# A minibinder for a Flammeovirga lipoyl-binding domain-containing protein

The target is a lipoyl-binding domain-containing protein from Flammeovirga.

Target sequence: MLNISVNDKVYSILKDKQSVVIDNKNYNIEYKETHPNVFNVNHEGQRYDIEILTADTSYKNVTLKINGKKVNLEAKSKLDQLLDQLGMNTKKGSQENLIKAPMPGKVLELLCKEGDQIEENENLIILEAMKMENILKAPMSGIIKKIDTAEGNSVDKGHVLIEIEKME

Starting binder: SDDDDDDLAFLLLLLYILAVGPKLTGKNVRIVDIEETDDDDVAVATVEDEDGNTYEVTATIVN

The two are predicted to dock like this:
Amino acid sequence: MLNISVNDKVYSILKDKQSVVIDNKNYNIEYKETHPNVFNVNHEGQRYDIEILTADTSYKNVTLKINGKKVNLEAKSKLDQLLDQLGMNTKKGSQENLIKAPMPGKVLELLCKEGDQIEENENLIILEAMKMENILKAPMSGIIKKIDTAEGNSVDKGHVLIEIEKME
Amino acid sequence: SDDDDDDLAFLLLLLYILAVGPKLTGKNVRIVDIEETDDDDVAVATVEDEDGNTYEVTATIVN
Repeated sequence: MLNISVNDKVYSILKDKQSVVIDNKNYNIEYKETHPNVFNVNHEGQRYDIEILTADTSYKNVTLKINGKKVNLEAKSKLDQLLDQLGMNTKKGSQENLIKAPMPGKVLELLCKEGDQIEENENLIILEAMKMENILKAPMSGIIKKIDTAEGNSVDKGHVLIEIEKME
Repeated sequence: SDDDDDDLAFLLLLLYILAVGPKLTGKNVRIVDIEETDDDDVAVATVEDEDGNTYEVTATIVN
């Protein structure tokens, strides 16, 4: 039995071979693989033409085409999720609340502490890079949640230095 | 929310059960939970196989 929550509504779903049960209703789904990775699905007058466009070897990164819409799927195992929780970075896209090193350099000075309330454009950290001081400024108002470096540390491009919790 | 949110969740369920799940796991799979994110084009599902292994699957509509 599968429970799915959508916008605070809970649906009970059972999959049984060629049928899906949602909220104790049995839904007959007729489907056929017409070619490798190409499926025709009929459900109560709705047609779904599904094609797997690309997939990596593990099928953890898949692009589908469904009735003309492209959908990207990314699956993470429990191990992948644990690595994320331990801070062994996977790319999750840009986050505006993070201060990252724009280039390799050395931390000369921290101008803030964890828990400080800071304002947009406030100076937070000074890096030495290419024999220049680079002042990194707050991209938004907020509270310093975590500082992931220290004065004297060498950092690589993209290293997360400061995390900000947005208040507004 | 509106009809687009319901359609995405159901579409993700169908896609995973029929097209992706067996290829990813080599086993029968079920969706344990689907959550919609602040992005209307993105949903996240928790999926479990017959051995109890779990996967987090993120579906993103490409516009």

Every structure here is a prediction, and every statement about binding is inferred from those structures rather than measured.

## The first helix and the loop after it

The first trial makes two mutations in the binder, Leu14→Gln in the first helix and Ile61→Leu in the third strand. Predicted binding is essentially unchanged, so the starting design remains the baseline. Leu14 only grazes the target's Ile29, and glutamine finds no lasting partner. Either side chain at 61 just brushes the target's Lys70 and Val71, so there seems to be little to lose.

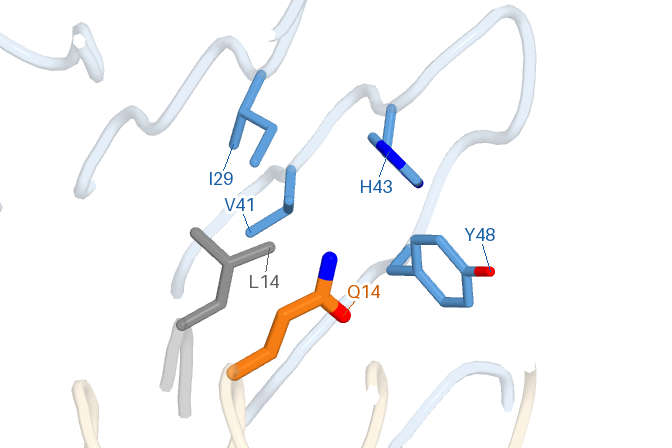
Leu14→Gln near the target's Ile29, Val41, His43 and Tyr48, with the old side chain in gray, the new one in orange and target residues in blue. Dashes in these pictures mark polar contacts in a single prediction; the text counts only contacts that most of the models share.

Next come Leu15→Phe in the first helix and Arg30→Ile in the first strand. The design ranks lower and is dropped. Leu15 rests against the target's Ile50, while Arg30 is at the fringe of the interface, by the target's Leu2. The mutant cannot be placed with confidence, so its contacts offer no explanation.

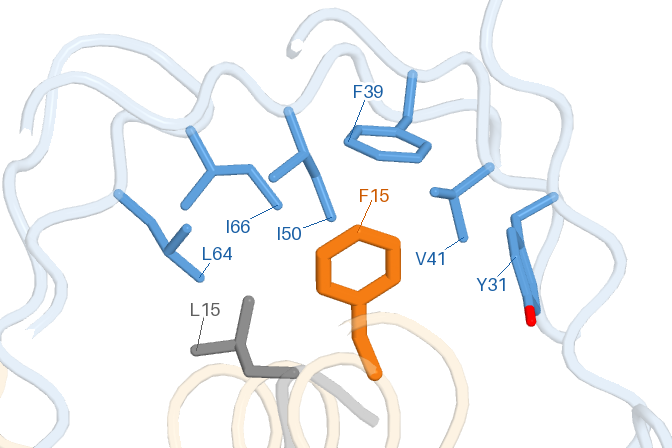
Leu15→Phe among the target's Tyr31, Phe39, Val41, Ile50, Leu64 and Ile66.

Trial 3 combines Leu15→Phe with Ala19→Val in the following loop and Val20→Ile in the second helix. This is a better predicted binder and becomes the baseline. Phe15 reaches beyond the target's Ile50 to Phe39, Ile52 and Leu64. Val19 adds the target's Tyr31 to its contact with Phe39, and Ile20 extends from the target's Val62 to Ile52 and Leu73. All three enlarge a nonpolar side chain, plausibly covering this greasy surface more fully. Phe15 alone seems not to explain the previous trial's drop.

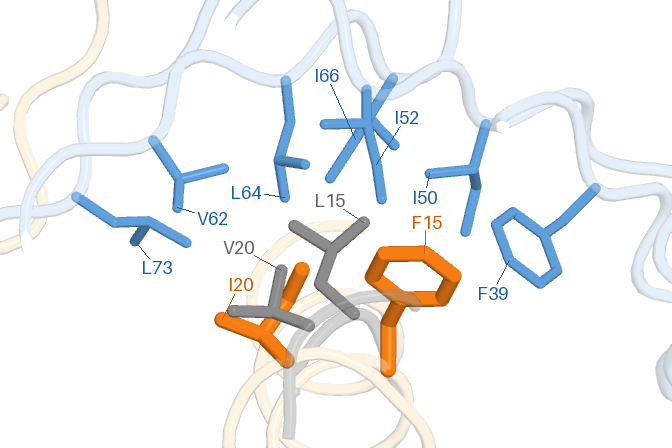
Leu15→Phe and Val20→Ile with the target's Phe39, Ile50, Ile52, Val62, Leu64 and Leu73.

With Phe15→His, Leu18→Val in the loop and Ile31→Val in the first strand, predicted affinity holds about level and the baseline stays. Histidine keeps the target's Phe39, Ile50 and Leu64, loses Ile52 and hydrogen-bonds to Tyr31. A flat ring with a polar partner may be a fair substitute for phenylalanine. Val18 moves from the target's Tyr31 to Lys15, and Val31 lets go of the target's Ile4.

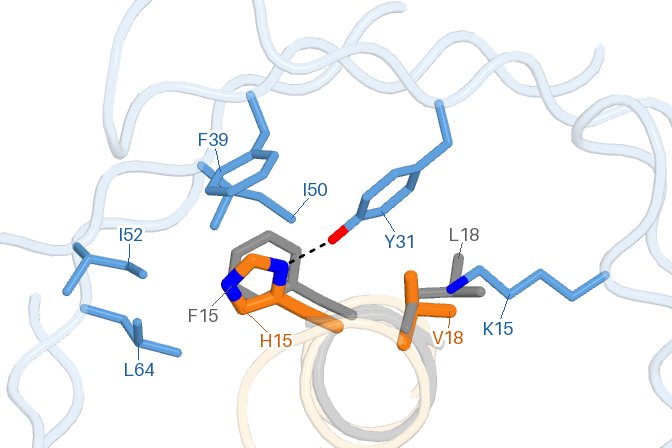
Phe15→His and Leu18→Val with the target's Lys15, Tyr31, Phe39, Ile50 and Leu64.

## The second helix

Leu24→Met in the second helix, Asn28→Lys in a loop and Glu56→Arg in the third strand leave predicted binding much the same, and none is carried forward. Methionine, also nonpolar, meets the target's Tyr59, Lys60 and Ala75 just as leucine does. Lys28 gives up a hydrogen bond to the target's Lys15. Position 56 bonds to the target's Lys76 through the backbone, which may be why reversing its charge is tolerated.

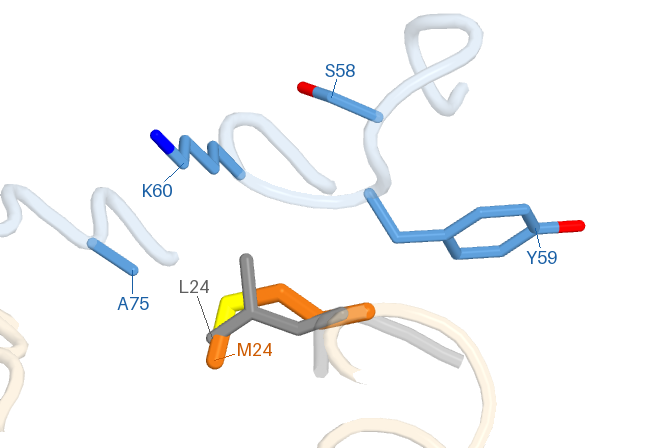
Leu24→Met beside the target's Ser58, Tyr59, Lys60 and Ala75.

Trial 6 pairs Leu24→Asn with Arg30→Lys. Predicted affinity falls, and the baseline is kept. Asparagine hydrogen-bonds to the backbone of the target's Ser58 and stays by Tyr59, but no longer reaches Lys60 or Ala75. Lys30 loses arginine's contact with the target's Leu2. The new hydrogen bond may be poor payment for the lost packing.

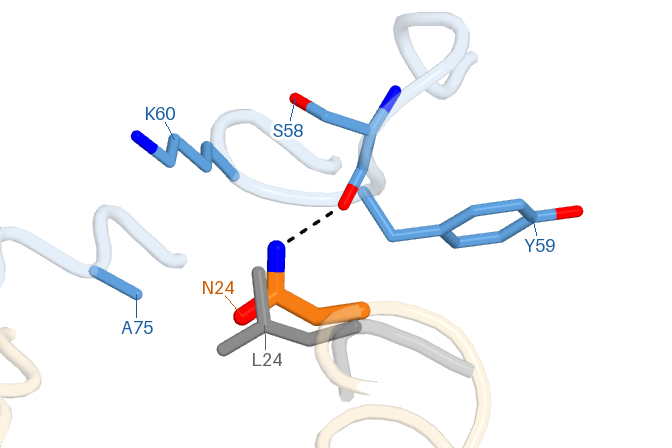
Leu24→Asn beside the target's Ser58, Tyr59, Lys60 and Ala75.

## The first helix and the strands

Leu12→Ala in the first helix and Leu18→Pro just after it improve predicted binding, and both enter the baseline. Leu12 presses against the target's Ile66 and Val71, whereas alanine only skims them. Proline keeps the target's Tyr31 and adds Gln18. Nearby, the binder's Leu8 picks up the target's Tyr48 and Lys69. A smaller residue at 12 may let the helix settle differently, and proline may stiffen the loop, but the two effects cannot be separated.

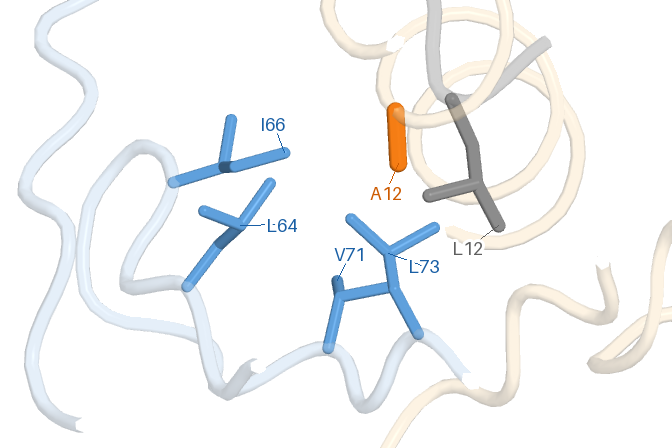
Leu12→Ala facing the target's Leu64, Ile66, Val71 and Leu73.

Trial 8 brings Leu13→Phe and Ile17→Glu in the first helix, with Ala59→Leu in the third strand. It ranks about level with the baseline, which stands. Phe13 and Leu59 both make firmer contact with the target's Leu73, and Leu59 also with Val71. Position 17 has no stable partner before or after. Losses elsewhere, including the binder's Leu8 leaving the target's Tyr48, may offset the added packing.

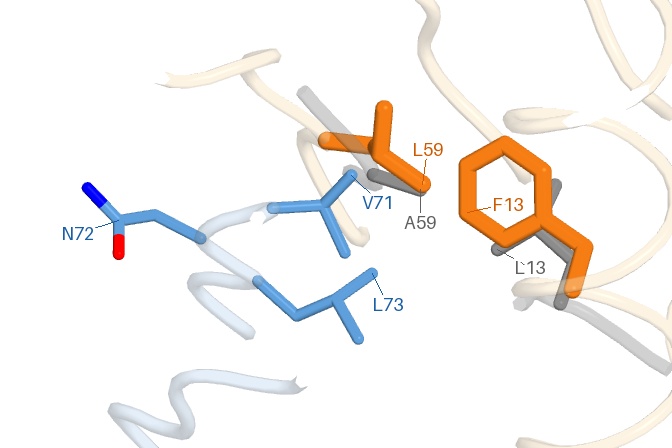
Ala59→Leu and Leu13→Phe near the target's Val71, Asn72 and Leu73.

The combination of Leu11→Phe, Ala12→Met and Leu24→Tyr is a poorer predicted binder and is set aside. The binder shifts on the target. Position 11 leaves the target's His43 and Tyr48 for Ile50, Leu64 and Ile66, while Met12 only grazes Leu73. Tyr24 keeps the target's Tyr59 and Lys60 and adds Ala75. Extra bulk at 11 and 12 may be pushing the helix out of its seat.

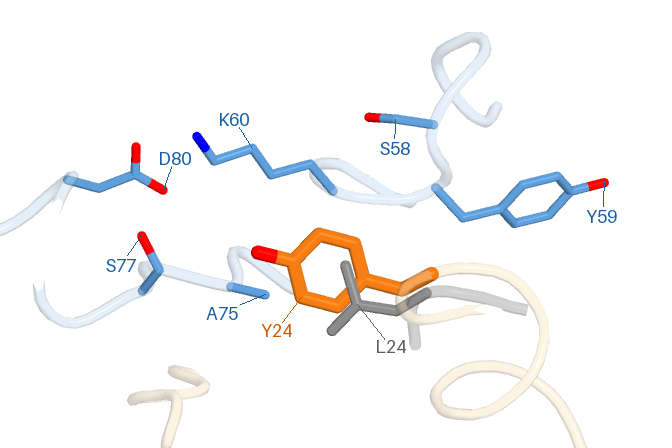
Leu24→Tyr with the target's Ser58, Tyr59, Lys60 and Ala75.

Trial 10 changes the strands with Ile31→Arg, Val57→Ala and Ile61→Arg. Predicted affinity falls sharply, and none is kept. Arg31 loses isoleucine's contact with the target's Val20. Ala57 still meets the target's Ala75, but with a smaller side chain. Arg61 touches the target's Val71 while bringing its positive charge close to Lys69. Lost nonpolar contact and charge repulsion could both contribute.

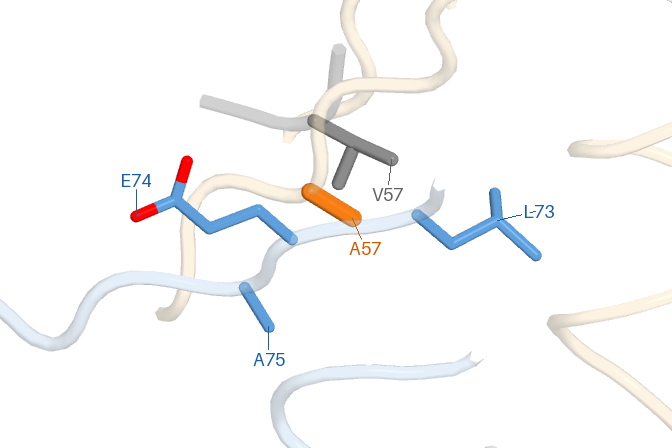
Val57→Ala opposite the target's Leu73, Glu74 and Ala75.

With Leu11→Met and Tyr16→Phe in the first helix, plus Glu56→Arg, the design ranks higher and takes over as the baseline. Met11 keeps leucine's partners, the target's His43 and Tyr48. Phe16 holds the target's Leu73 and adds Ala75, nonpolar neighbors that may suit a ring without a hydroxyl. The binder's Ala12 now sits firmly against Leu73 too. Arg56 has the same contacts as glutamate and appeared in the neutral trial 5, which tentatively points to the helix mutations.

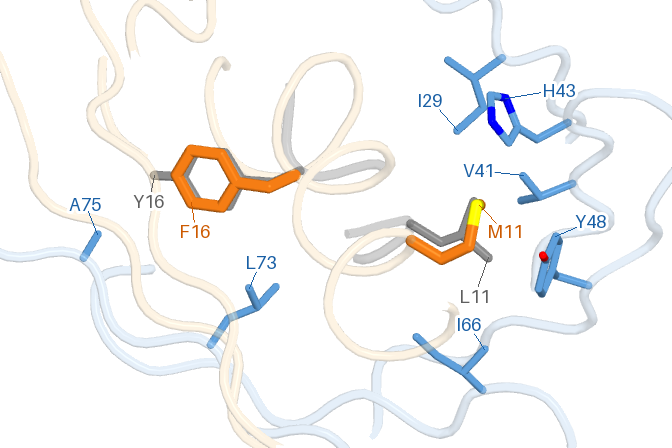
Leu11→Met and Tyr16→Phe with the target's His43, Tyr48, Leu73 and Ala75.

## The first helix and the target's nonpolar strands

Trial 12 tries Phe15→Leu, Lys23→Tyr in the second helix and Ile34→Val in the first strand. Predicted binding is greatly reduced, so the baseline stays. Leu15 retains the target's Val41 and Ile50 but loses Phe39, Ile52 and Leu64, which suggests it underfills the space the ring occupies. Tyr23 meets the target's Tyr59 as lysine does, and Val34 trades the target's Ile22 for Ile4 and Val6.

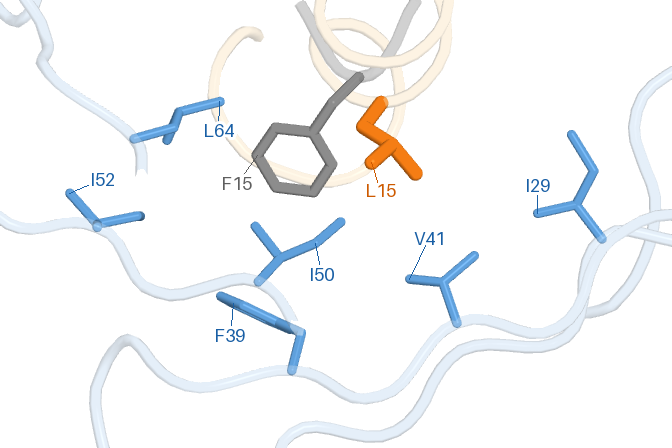
Phe15→Leu among the target's Phe39, Val41, Ile50, Ile52 and Leu64.

Leu8→His and Leu13→Asn in the first helix, together with Leu24→Phe, give a lower-ranking design that is not retained. His8 keeps the target's Ile66 and Lys69 but loses Tyr48. Asn13 remains marginal, and Phe24 adds the target's Ala75. The binder's Phe10, Leu14 and Phe16 also shed contacts, so a more polar helix may sit less snugly.

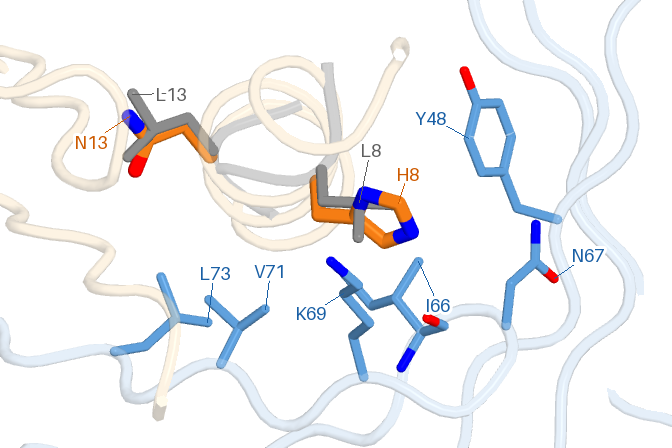
Leu8→His and Leu13→Asn near the target's Tyr48, Ile66, Lys69, Val71 and Leu73.

Phe10→Met in the first helix, Phe15→Lys and Ile34→His make a far poorer predicted binder, and all are discarded. Met10 loses the target's Ile22 and Tyr27 without finding a replacement. Lys15 leaves the nonpolar cluster for the target's Ile29 and a hydrogen bond with His43, as might be expected of a charge that is costly to bury. His34 keeps only a faint contact with the target's Ile22.

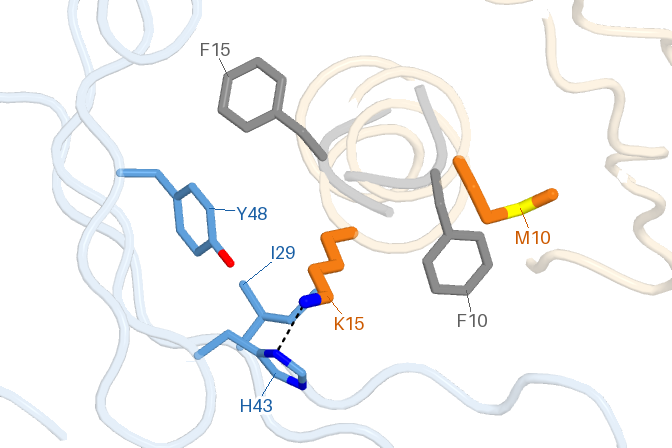
Phe15→Lys and Phe10→Met with the target's Ile29, His43 and Tyr48, the old binder overlaid on the new pose.

In trial 15, Leu8→Asn, Phe15→Arg and Val19→Ile reduce predicted binding, leaving the baseline in place. Arginine also abandons the nonpolar cluster, hydrogen-bonding to the target's His43 and Tyr48. The pose shifts, and the binder's Met11 loses those same residues. Asn8 moves over to the target's Val6 and Tyr11, while Ile19 keeps valine's partners. The new polar bonds apparently do not make up for the lost packing.

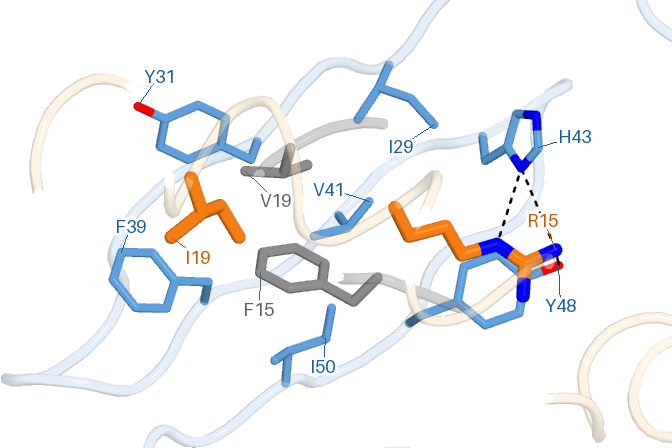
Phe15→Arg and Val19→Ile with the target's Tyr31, Phe39, His43, Tyr48 and Ile50.

Leu8→Phe, Phe15→Met and Ile31→Val together rank lower, and the baseline holds. Phe8 has the same partners as leucine. Met15 keeps the target's Phe39, Val41 and Ile50 but misses Ile52 and Leu64, and Val31 keeps the target's Ile22 but loses Val20. Every substitution is nonpolar, so shape and reach seem to matter as well.

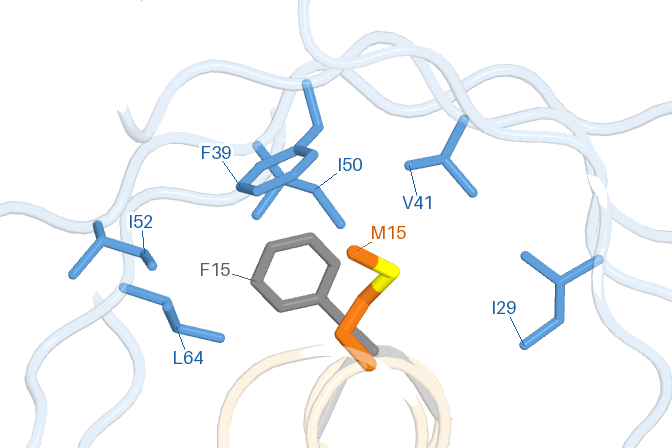
Phe15→Met among the target's Phe39, Val41, Ile50, Ile52 and Leu64.

Trial 17 pairs Phe10→Met with Ala12→Arg. Predicted affinity drops steeply, and neither is adopted. Met10 again has no lasting contact. Alanine fits against the target's Val71 and Leu73, but arginine ends up just brushing His43 as the whole binder shifts. A long, charged side chain probably cannot fit that close nonpolar spot, though the missing ring at 10 may share the blame.

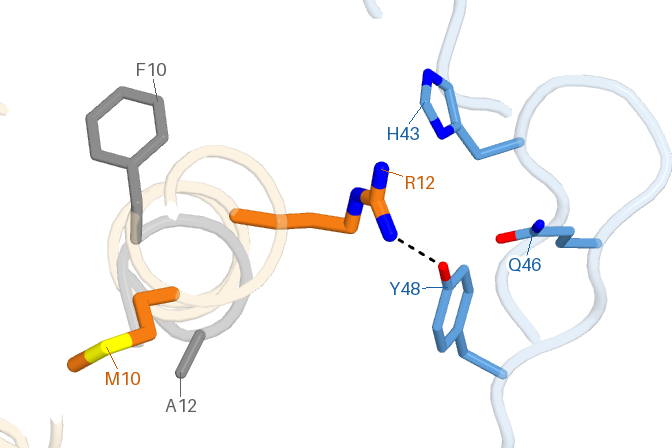
Ala12→Arg and Phe10→Met with the target's His43, Gln46 and Tyr48, the old binder overlaid on the new pose.

With Leu13→Glu and Phe16→Leu, predicted binding is reduced and the baseline is unchanged. Position 13 only skims the target's Leu73 either way. Leu16 loses the target's Ala75 and scarcely reaches Leu73, so the missing ring is the more visible cost, although the new charge cannot be ruled out.

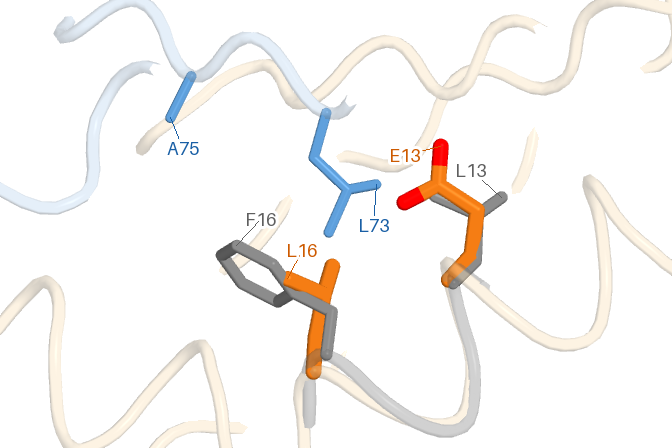
Phe16→Leu and Leu13→Glu beside the target's Leu73 and Ala75.

## What this target wants from a binder

The best design comes from trial 11. It carries Leu11→Met, Leu12→Ala, Leu15→Phe, Tyr16→Phe, Leu18→Pro, Ala19→Val, Val20→Ile and Glu56→Arg. It is a far better predicted binder than the starting design, and its interface is modelled with confidence.

Final binder: SDDDDDDLAFMALLFFIPVIGPKLTGKNVRIVDIEETDDDDVAVATVEDEDGNTYRVTATIVN

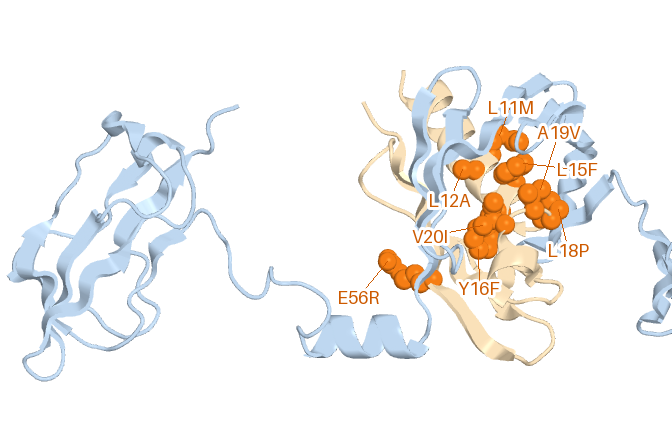
The final complex, with the target in pale blue, the binder in pale orange and side chains that differ from the start as orange spheres.

Mutations always came in groups, so preferences at single positions are inferences. The predictions favor a nonpolar first helix with well-placed rings. Phe15 covers the target's Phe39, Val41, Ile50, Ile52 and Leu64, and histidine was the only replacement seen in a design that held level. Phe10 lies against the target's Ile22 and Tyr27, and Phe16 against Leu73 and Ala75. Between them, the predictions favor a small residue at 12, with Leu8 and Met11 by the target's Tyr48.

Beyond that helix, they favor Pro18, Val19 and Ile20 along the target's Tyr31, Phe39 and Val62, leucine or methionine at 24, and isoleucines at 31 and 34 near the target's Ile22. The third strand pairs with the target's backbone from Lys70 to Lys76 through binder positions 56, 58, 60 and 62, and tolerates either charge at 56.

The changes to avoid, judging by these predictions, are charged or non-aromatic side chains at 15, loss of the rings at 10 or 16, bulk at 12 and polar residues at 8. Arginine at 31, or at 61 beside the target's Lys69, is also suspect.